User: A tryptophan on a strand, with loops around it, marks this site on a ricin B lectin domain-containing protein. The target's sequence is: MAQIESNTRYIIRNKKAGTVIDLSGSDNHSVLGWNRHGGENQQWELIQENDGQWEFKNVATGKYLKFDGEAKDGEPLIASDEPYGWDIWPDEQDPSGVRICVHNTRQVVDLSDHGNPANGTPVTLWWGWQPGENQVWIFERV

The starting antibody Fv is: VH: QVQLVQSGAEVKKPGASVKVSCKAFGYTLIVASIHWVRQAPGQGLEWVGWIKPFSGFTNYAQKFQGRVTMTRDTSISTAYMELSRLRSDDTAVYYCARMILTILGMDIWGQGTMVTVSS VL: DIQMTQSPSSVSASVGDRVTIACRASESVSDFLNWYQQRPGKAPQLLIYAASRLQSGVPSRFSGSGSGTDFTLTINSLQPEDFATYYCQQDSSYPYTFGGGTKLEIK

In silico complex, binder last:
């Protein structure tokens, strides 16, 4: 089962691609799938809010995982100075991984292009589906 | 086969409390939220609240705030709803139902637990 | 709270008829609208989720349509087992709320 603790640092690996959620060091804004190297831009501090939602704070920059505008398919994830609360749901088929969801929606964090393992693949929102392994994330404690 | 099985009918006096259990079979409890919905005799459906068994966090309809507590024990795949300070208008069938992310509808319901509050 | 208004409150129809049940939300719920069937003495069963998506195992004579505030459940070619009460329910915002129900009686 997934075990996620508040105020703890994780590298977040895509179940399908094996790449990790990476805040681009070149612009400190774009959120991409990238081969794991363990740098602080690939480390996220999970902070649980009083309502049970989770903030994802990038260790390198102190910026939070977020998106602009409305939650819709294809909306790119970005890093923001404003905190943002996400829902976390264990995956139905593999509860050792989780889906990271926009609160009270079917929109989840998705490694785009069906989980393309190439460096620089955008991380976006997409409607959650089964098996959807490119939408399943494994949290690895740093 | 996925199912939710609830504890048996209860008869209570006004002012008492009741705790209804809801045991999950055929799926892992933490992957879904558990909703509680009640139905007074001859009446429609009323949402009481939910629990997310993964985190233990809850959301209650304002009408029940301060009187309802939802809990779970993941080791035995069971969710609970406790309603305190019972009154006669709490007489109802209480259902648990699961909601999974990819549907966001209550796709599996328990059989219901009749709670009768009478003096 | 979002109020859900169903109409009609009851309907009588014959086997083979097409029946339409309406549900109106007091404010937009986007497509966060579910339909349930409840047979007498039984727990509700999910028919339609996300306004129009048919739940697994539900006969294709059931369909849902609408978005925002106005929604419709349609039963094509009504069958004897469709005698039940039908509820709409929004899951857009808390508290989740149900319509008052529509009782369908078969002539």
């Amino acid at each position: 089962m997934a075990q996620i603790e508040s105020n703890t640092r994780y590298i977040i690996r895509n179940k399908k691609a094996g790449t990790v959620i990476d805040l681009s060091g070149s612009d400190n804004h774009s959120v991409l799938g990238w081969n794991r190297h363990g740098g602080e831009n690939q480390q996220w501090e999970l902070i649980q809010e009083n309502d049970g939602q989770w903030e994802f704070k990038n260790v390198a920059t102190g910026k939070y995982l977020k998106f602009d505008g409305e939650a819709k398919d294809g909306e790119p994830l970005i890093a923001s100075d404003e905190p943002y609360g996400w829902d976390i749901w264990p995956d139905e088929q593999d509860p050792s991984g989780v889906r990271i969801c926009v609160h009270n929606t079917r929109q989840v964090v998705d490694l785009s292009d069906h989980g393309n393992p190439a460096n620089g693949t955008p991380v976006t929102l997409w409607w959650g589906w089964q098996p959807g392994e490119n939408q399943v994330w494994i949290f690895e404690r740093v | 086969q996925v199912q939710l099985v609830q504890s048996g009918a209860e008869v209570k006096k006004p002012g008492a409390s009741v705790k209804v259990s809801c045991k999950a079979f055929g799926y892992t409890l933490i992957v879904a939220s558990i909703h509680w919905v009640r139905q007074a005799p001859g009446q429609g459906l009323e949402w009481v609240g939910w629990i997310k068994p993964f985190s233990g966090f809850t959301n209650y309809a304002q009408k029940f705030q301060g009187r309802v507590t939802m809990t779970r024990d993941t080791s035995i795949s069971t969710a609970y709803m406790e309603l305190s300070r019972l009154r006669s208008d709490d007489t109802a069938v209480y259902y648990c139902a699961r909601m999974i992310l990819t549907i966001l509808g209550m796709d599996i319901w328990g059989q219901g637990t009749m709670v009768t509050v009478s003096s | 709270d979002i109020q859900m208004t169903q109409s009609p409150s009851s309907v009588s129809a014959s086997v083979g008829d097409r029946v339409t049940i309406a549900c109106r939300a007091s404010e937009s719920v986007s497509d966060f609208l579910n339909w349930y069937q409840q047979r007498p003495g039984k727990a509700p069963q999910l028919l339609i989720y996300a306004a129009s998506r048919l739940q697994s195992g539900v006969p294709s004579r059931f369909s849902g349509s609408g978005s925002g505030t106005d929604f419709t459940l349609t039963i094509n070619s009504l069958q004897p087992e469709d005698f039940a009460t039908y509820y709409c329910q929004q899951d857009s915002s808390y508290p989740y709320t149900f319509g008052g129900g529509t009782k369908l009686e078969i002539k």

How do they meet?

Advisor: Every structure and effect on binding here is a computed estimate, presumably reasonable but never measured. Numbering runs sequentially along each chain, not by an antibody scheme. Heavy Ser33 and Leu101 rest against that tryptophan, target Trp89, and heavy Lys52 forms a salt bridge with target Asp87. Heavy Leu104 and light Phe32 meet the target loop carrying Thr105 and Arg106.

User: In the model, does heavy Phe57→His tighten or loosen the complex?

Advisor: It tightens the modelled complex, and this candidate becomes the incumbent, the design that later mutations build on. In CDR-H2, phenylalanine lies against target Asn50, Asp51 and Gly52, while histidine keeps only the last two. A smaller, polar ring may suit this polar patch, but the contacts don't explain the gain.

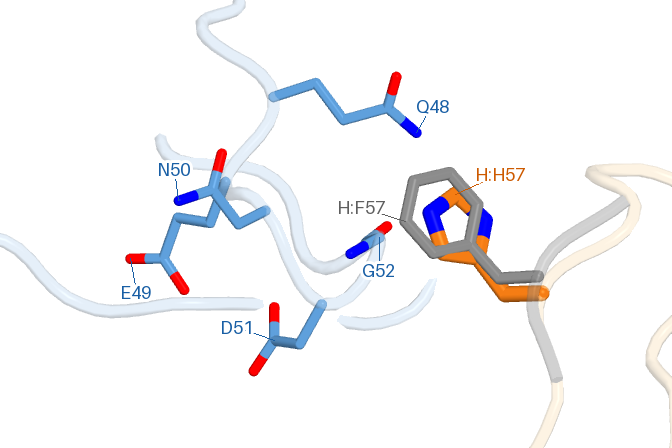
Heavy Phe57→His beside target Asn50, Asp51 and Gly52, with the old side chain gray, the new one orange and target residues blue. Only one of the repeated predictions is pictured each time, with dashes for its possible hydrogen bonds; only those that persist from model to model count as bonds in the text.

User: True or false: light Tyr94→Ile would boost affinity.

Advisor: False; predicted affinity goes down. This CDR-L3 tyrosine only grazes target His103 and Asn104 in the incumbent, but isoleucine makes no lasting contact, and nearby light Tyr96 loses its hydrogen bond to target Asn104. The ring may help position its neighbour.

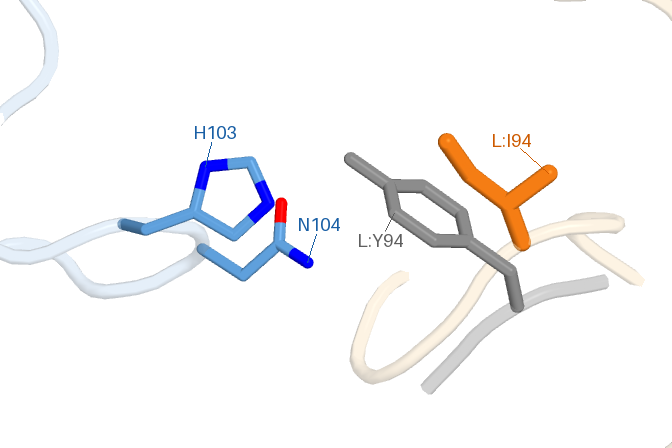
Light Tyr94→Ile near target His103 and Asn104.

User: With light Arg53→Met, is binding tightened or loosened?

Advisor: Seemingly neither, as predicted, so the incumbent stays. The CDR-L2 arginine leans on target Trp127 and methionine lets go of it, which suggests that this contact contributes little.

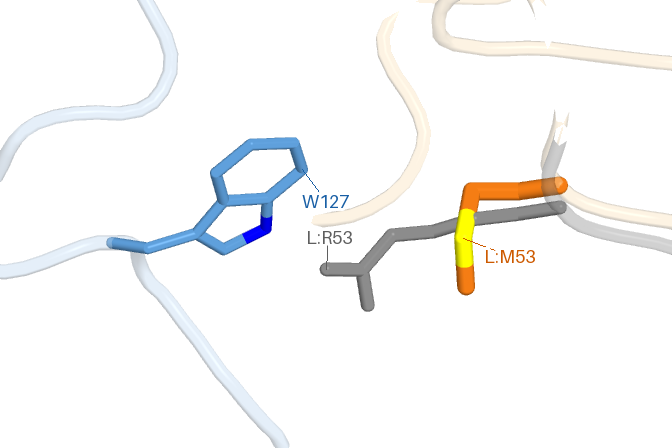
Light Arg53→Met near target Trp127.

User: I'm tempted to drop heavy His57→Arg from the panel. Would that mean missing a better binder?

Advisor: No, drop it; predicted binding declines sharply. Histidine sits against target Asp51 and Gly52, whereas with arginine the model cannot place the antibody reliably. The long side chain may fit poorly despite the nearby acid, but that is conjecture.

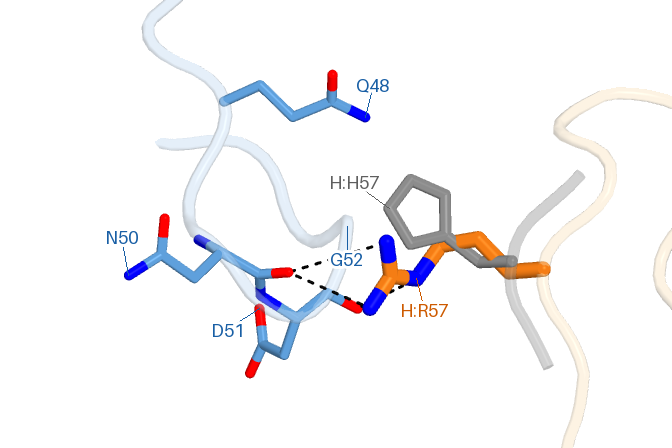
Heavy His57→Arg with target Gln48, Asn50, Asp51 and Gly52.

User: Does heavy Val31→Gln tighten or loosen the modelled complex?

Advisor: It loosens it greatly in the prediction. This CDR-H1 valine nestles against target Asp91, Glu92 and Pro95, and glutamine leaves no trustworthy arrangement to inspect. Perhaps the spot needs a compact, nonpolar side chain.

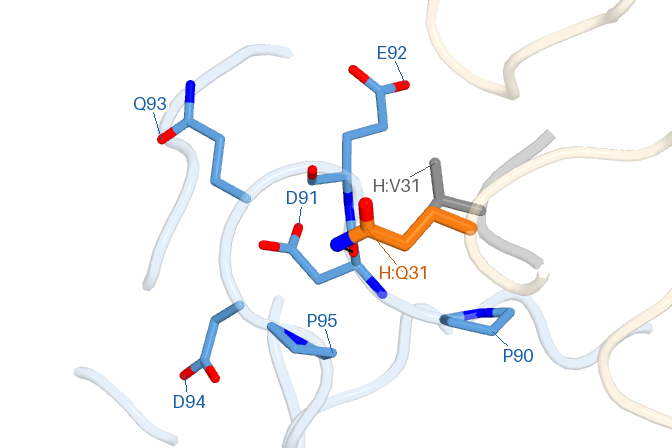
Heavy Val31→Gln along the target stretch from Pro90 to Pro95.

User: True or false: light Tyr96→Thr would raise affinity.

Advisor: False; computed affinity falls steeply. The CDR-L3 tyrosine both touches and hydrogen-bonds to target Asn104. Threonine also has a hydroxyl but is probably too short to deliver it there, though this candidate's structure is too uncertain to tell.

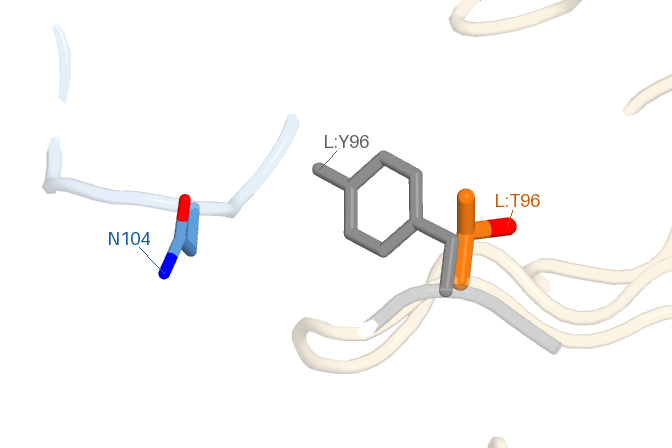
Light Tyr96→Thr beside target Asn104.

User: With heavy Ser33→Leu + His57→Tyr + Ile100→His + Thr102→Arg, is binding tightened or loosened?

Advisor: Much loosened, by the look of the prediction. In the incumbent, heavy Ser33 meets target Trp89, and heavy His57 meets target Asp51 and Gly52. In CDR-H3, Ile100 brushes target Glu92, and Thr102 lies along target Gly128, Trp129 and Gln130. The candidate finds no dependable placement. Added bulk could crowd the interface, but no single mutation can be blamed.

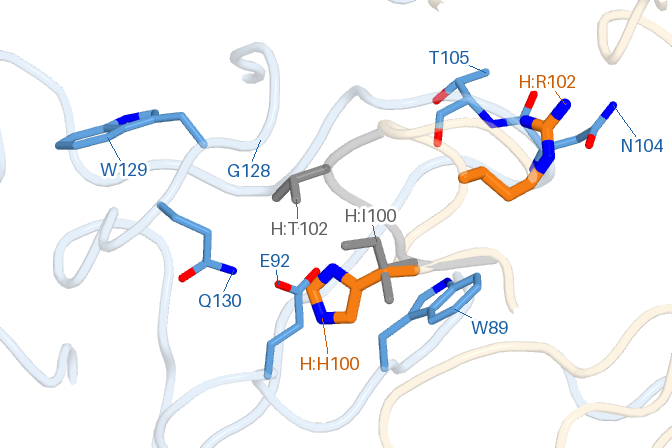
Heavy Thr102→Arg + Ile100→His, laid onto the earlier design's pose, with target Trp89, Glu92 and Trp129.

User: If I drop light Phe32→Tyr, do I miss a better binder?

Advisor: Yes, keep it; it is predicted to bind better and becomes the incumbent. The CDR-L1 ring still rests on target Thr105 and Arg106, and its new hydroxyl hydrogen-bonds to that arginine's backbone, a likely source of the gain. Elsewhere, heavy His57 gains a hydrogen bond to the backbone of target Asn50, while heavy Ser33 eases off target Trp89 and heavy Ile103 loses its backbone hydrogen bond to target Arg106.

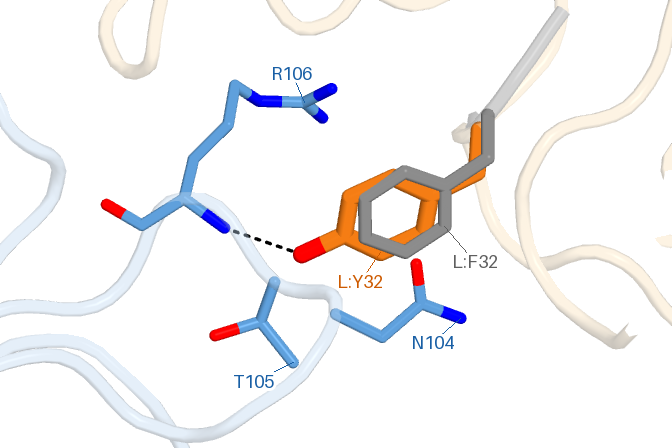
Light Phe32→Tyr beside target Asn104, Thr105 and Arg106.

User: Does heavy Ser33→Thr + light Asp31→Ser + light Tyr94→Arg + light Tyr96→Phe tighten or loosen the complex?

Advisor: It loosens the modelled complex severely, leaving no reliable geometry. In the incumbent, heavy Ser33 only skims target Trp89, but light Asp31 forms a salt bridge with target Arg106, and light Tyr94 and Tyr96 hydrogen-bond to target His103 and Asn104, respectively. Removing the charge and both hydroxyls plausibly undoes the hold on this loop, though their shares can't be separated.

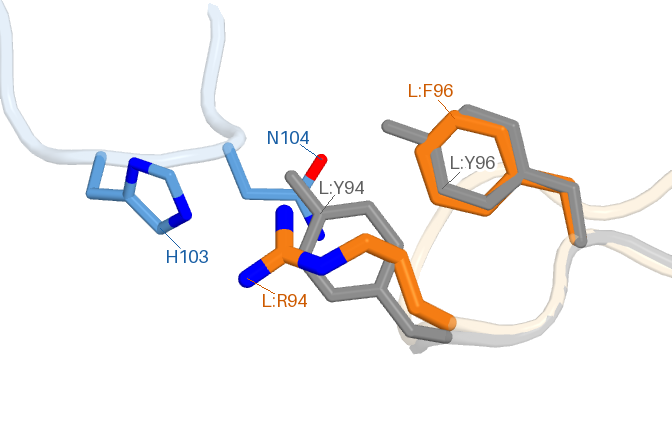
Light Tyr94→Arg + Tyr96→Phe, laid onto the earlier design's pose, with target His103 and Asn104.

User: True or false: heavy Ile100→Val + heavy Leu104→Arg + light Ala50→Asp + light Asp91→Thr would boost affinity.

Advisor: True, predicted affinity goes up, and the incumbent takes all four. Heavy Arg104, in CDR-H3, keeps leucine's contacts with target Thr105 and Arg106, and adds packing and a hydrogen bond with target Asn104. Light position 50, in CDR-L2, trades contact with target Trp127 for a salt bridge to target Arg106.

Heavy Val100 only brushes target Glu92, as light Thr91 does target Asn104. Heavy Val31 and Ser33 also settle back against target Asp91 and Trp89, respectively. The new polar pairings offer a plausible explanation, but the gain belongs to the set.

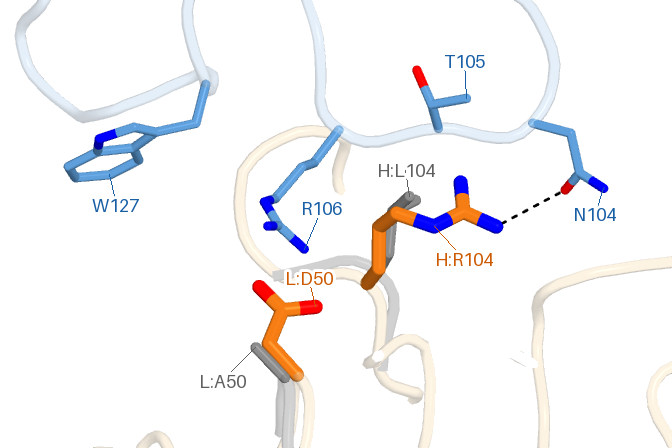
Heavy Leu104→Arg + light Ala50→Asp with target Asn104, Thr105, Arg106 and Trp127.

User: With heavy Arg104→Ser, is binding tightened or loosened?

Advisor: Loosened, going by the model. Serine gives up target Asn104 and Thr105 and scarcely reaches target Arg106, and the regained contacts of heavy Val31 and Ser33 slip away. Arginine's reach appears useful, although this doesn't show that it alone beats leucine.

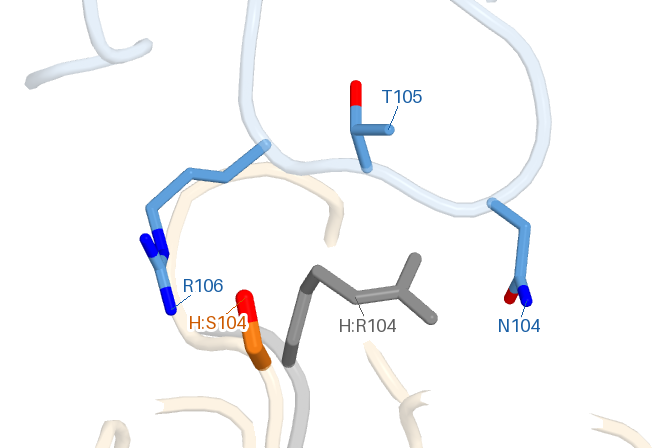
Heavy Arg104→Ser beside target Asn104, Thr105 and Arg106.

User: I'm tempted to drop heavy Ile103→Val. Would I miss a better binder?

Advisor: No, it is expected to bind about the same, so isoleucine stays. Neither side chain holds a steady target contact from this CDR-H3 position, so losing a carbon presumably matters little.

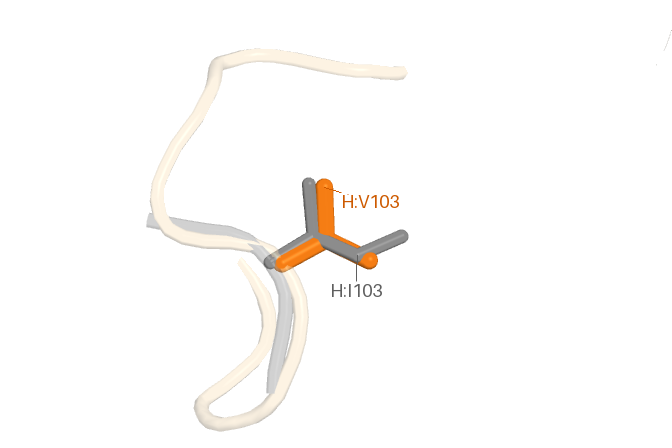
Heavy Ile103→Val, with no target residue close enough to be drawn.

User: Does heavy His57→Phe tighten or loosen the complex?

Advisor: Neither; modelled binding is about level, and histidine stays. Phenylalanine keeps the contact with target Asp51 and Gly52 but loses the hydrogen bonds to the backbone of target Asn50 and Gly52. Those bonds apparently add little net benefit. Histidine's earlier advantage doesn't show in this background, and the contacts don't say why.

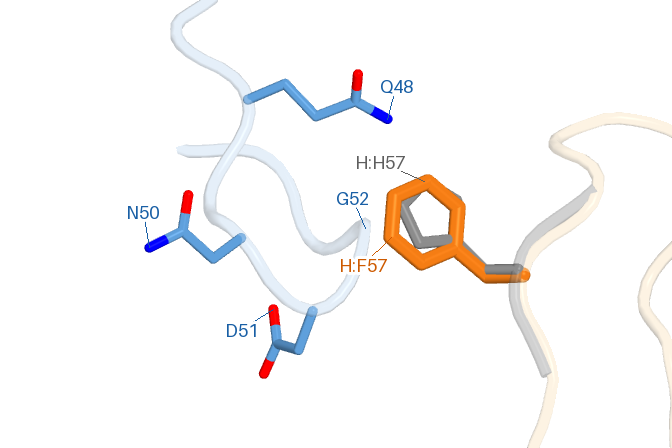
Heavy His57→Phe with target Gln48, Asn50, Asp51 and Gly52.

User: True or false: heavy Ser33→Thr + heavy Thr102→Ile + heavy Arg104→His + light Tyr94→Arg would raise affinity.

Advisor: False; predicted affinity drops a long way. Heavy His104 and light Arg94 retain only glancing contacts, losing the hydrogen bonds to target Asn104 and His103, respectively. Heavy Ile102 keeps threonine's contacts, but heavy Thr33 hardly reaches target Trp89. Heavy Lys52 also leaves that tryptophan, and heavy Leu101 leaves target Val108. Together these losses seem to outweigh a new backbone hydrogen bond from light Thr91 to target Asn104.

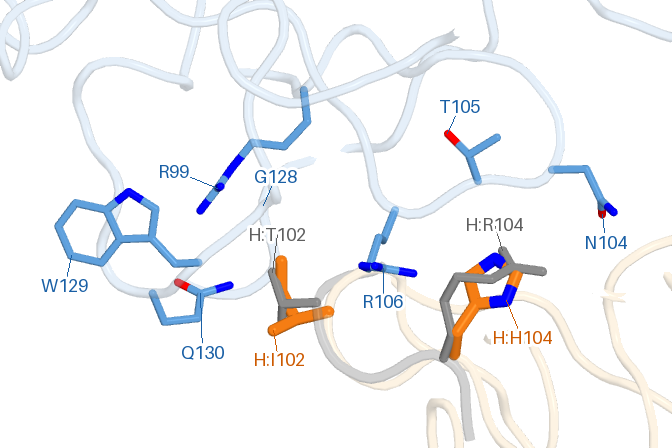
Heavy Thr102→Ile + Arg104→His near target Asn104 to Arg106 and Gly128 to Gln130.

User: Which design comes out best overall?

Advisor: The incumbent carrying heavy Phe57→His + Ile100→Val + Leu104→Arg and light Phe32→Tyr + Ala50→Asp + Asp91→Thr. It is predicted to bind far better than the start, with a confidently modelled interface. Its sequence is: VH: QVQLVQSGAEVKKPGASVKVSCKAFGYTLIVASIHWVRQAPGQGLEWVGWIKPFSGHTNYAQKFQGRVTMTRDTSISTAYMELSRLRSDDTAVYYCARMVLTIRGMDIWGQGTMVTVSS VL: DIQMTQSPSSVSASVGDRVTIACRASESVSDYLNWYQQRPGKAPQLLIYDASRLQSGVPSRFSGSGSGTDFTLTINSLQPEDFATYYCQQTSSYPYTFGGGTKLEIK

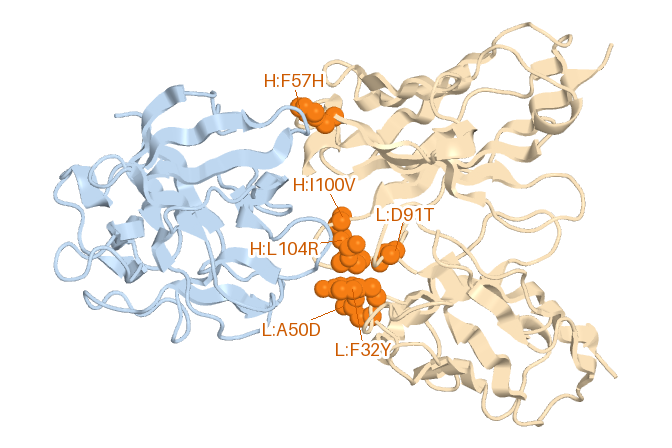
The whole final complex, with the target pale blue, the binder pale orange and side chains that differ from the start as orange spheres.

User: What does this target want from a binder?

Advisor: The predictions favor polar partners around the target loop from His103 to Arg106: tyrosines that both pack and hydrogen-bond at light 32, 94 and 96, a long hydrogen-bond donor at heavy 104, and aspartates at light 31 and 50 facing target Arg106.

Around target Trp89 and Pro90, the favored design keeps small heavy Val31 and Ser33 and hydrophobic heavy Ile30, Phe54 and Leu101, with heavy Lys52 paired to target Asp87, although those last four are never varied. Heavy 57 accepts histidine or phenylalanine in the final background, and light 53 and heavy 103 tolerate the substitutions tried.

The predictions argue against arginine at heavy 57, glutamine at heavy 31, shortening heavy 104 to serine, and giving up either light Tyr94 or Tyr96.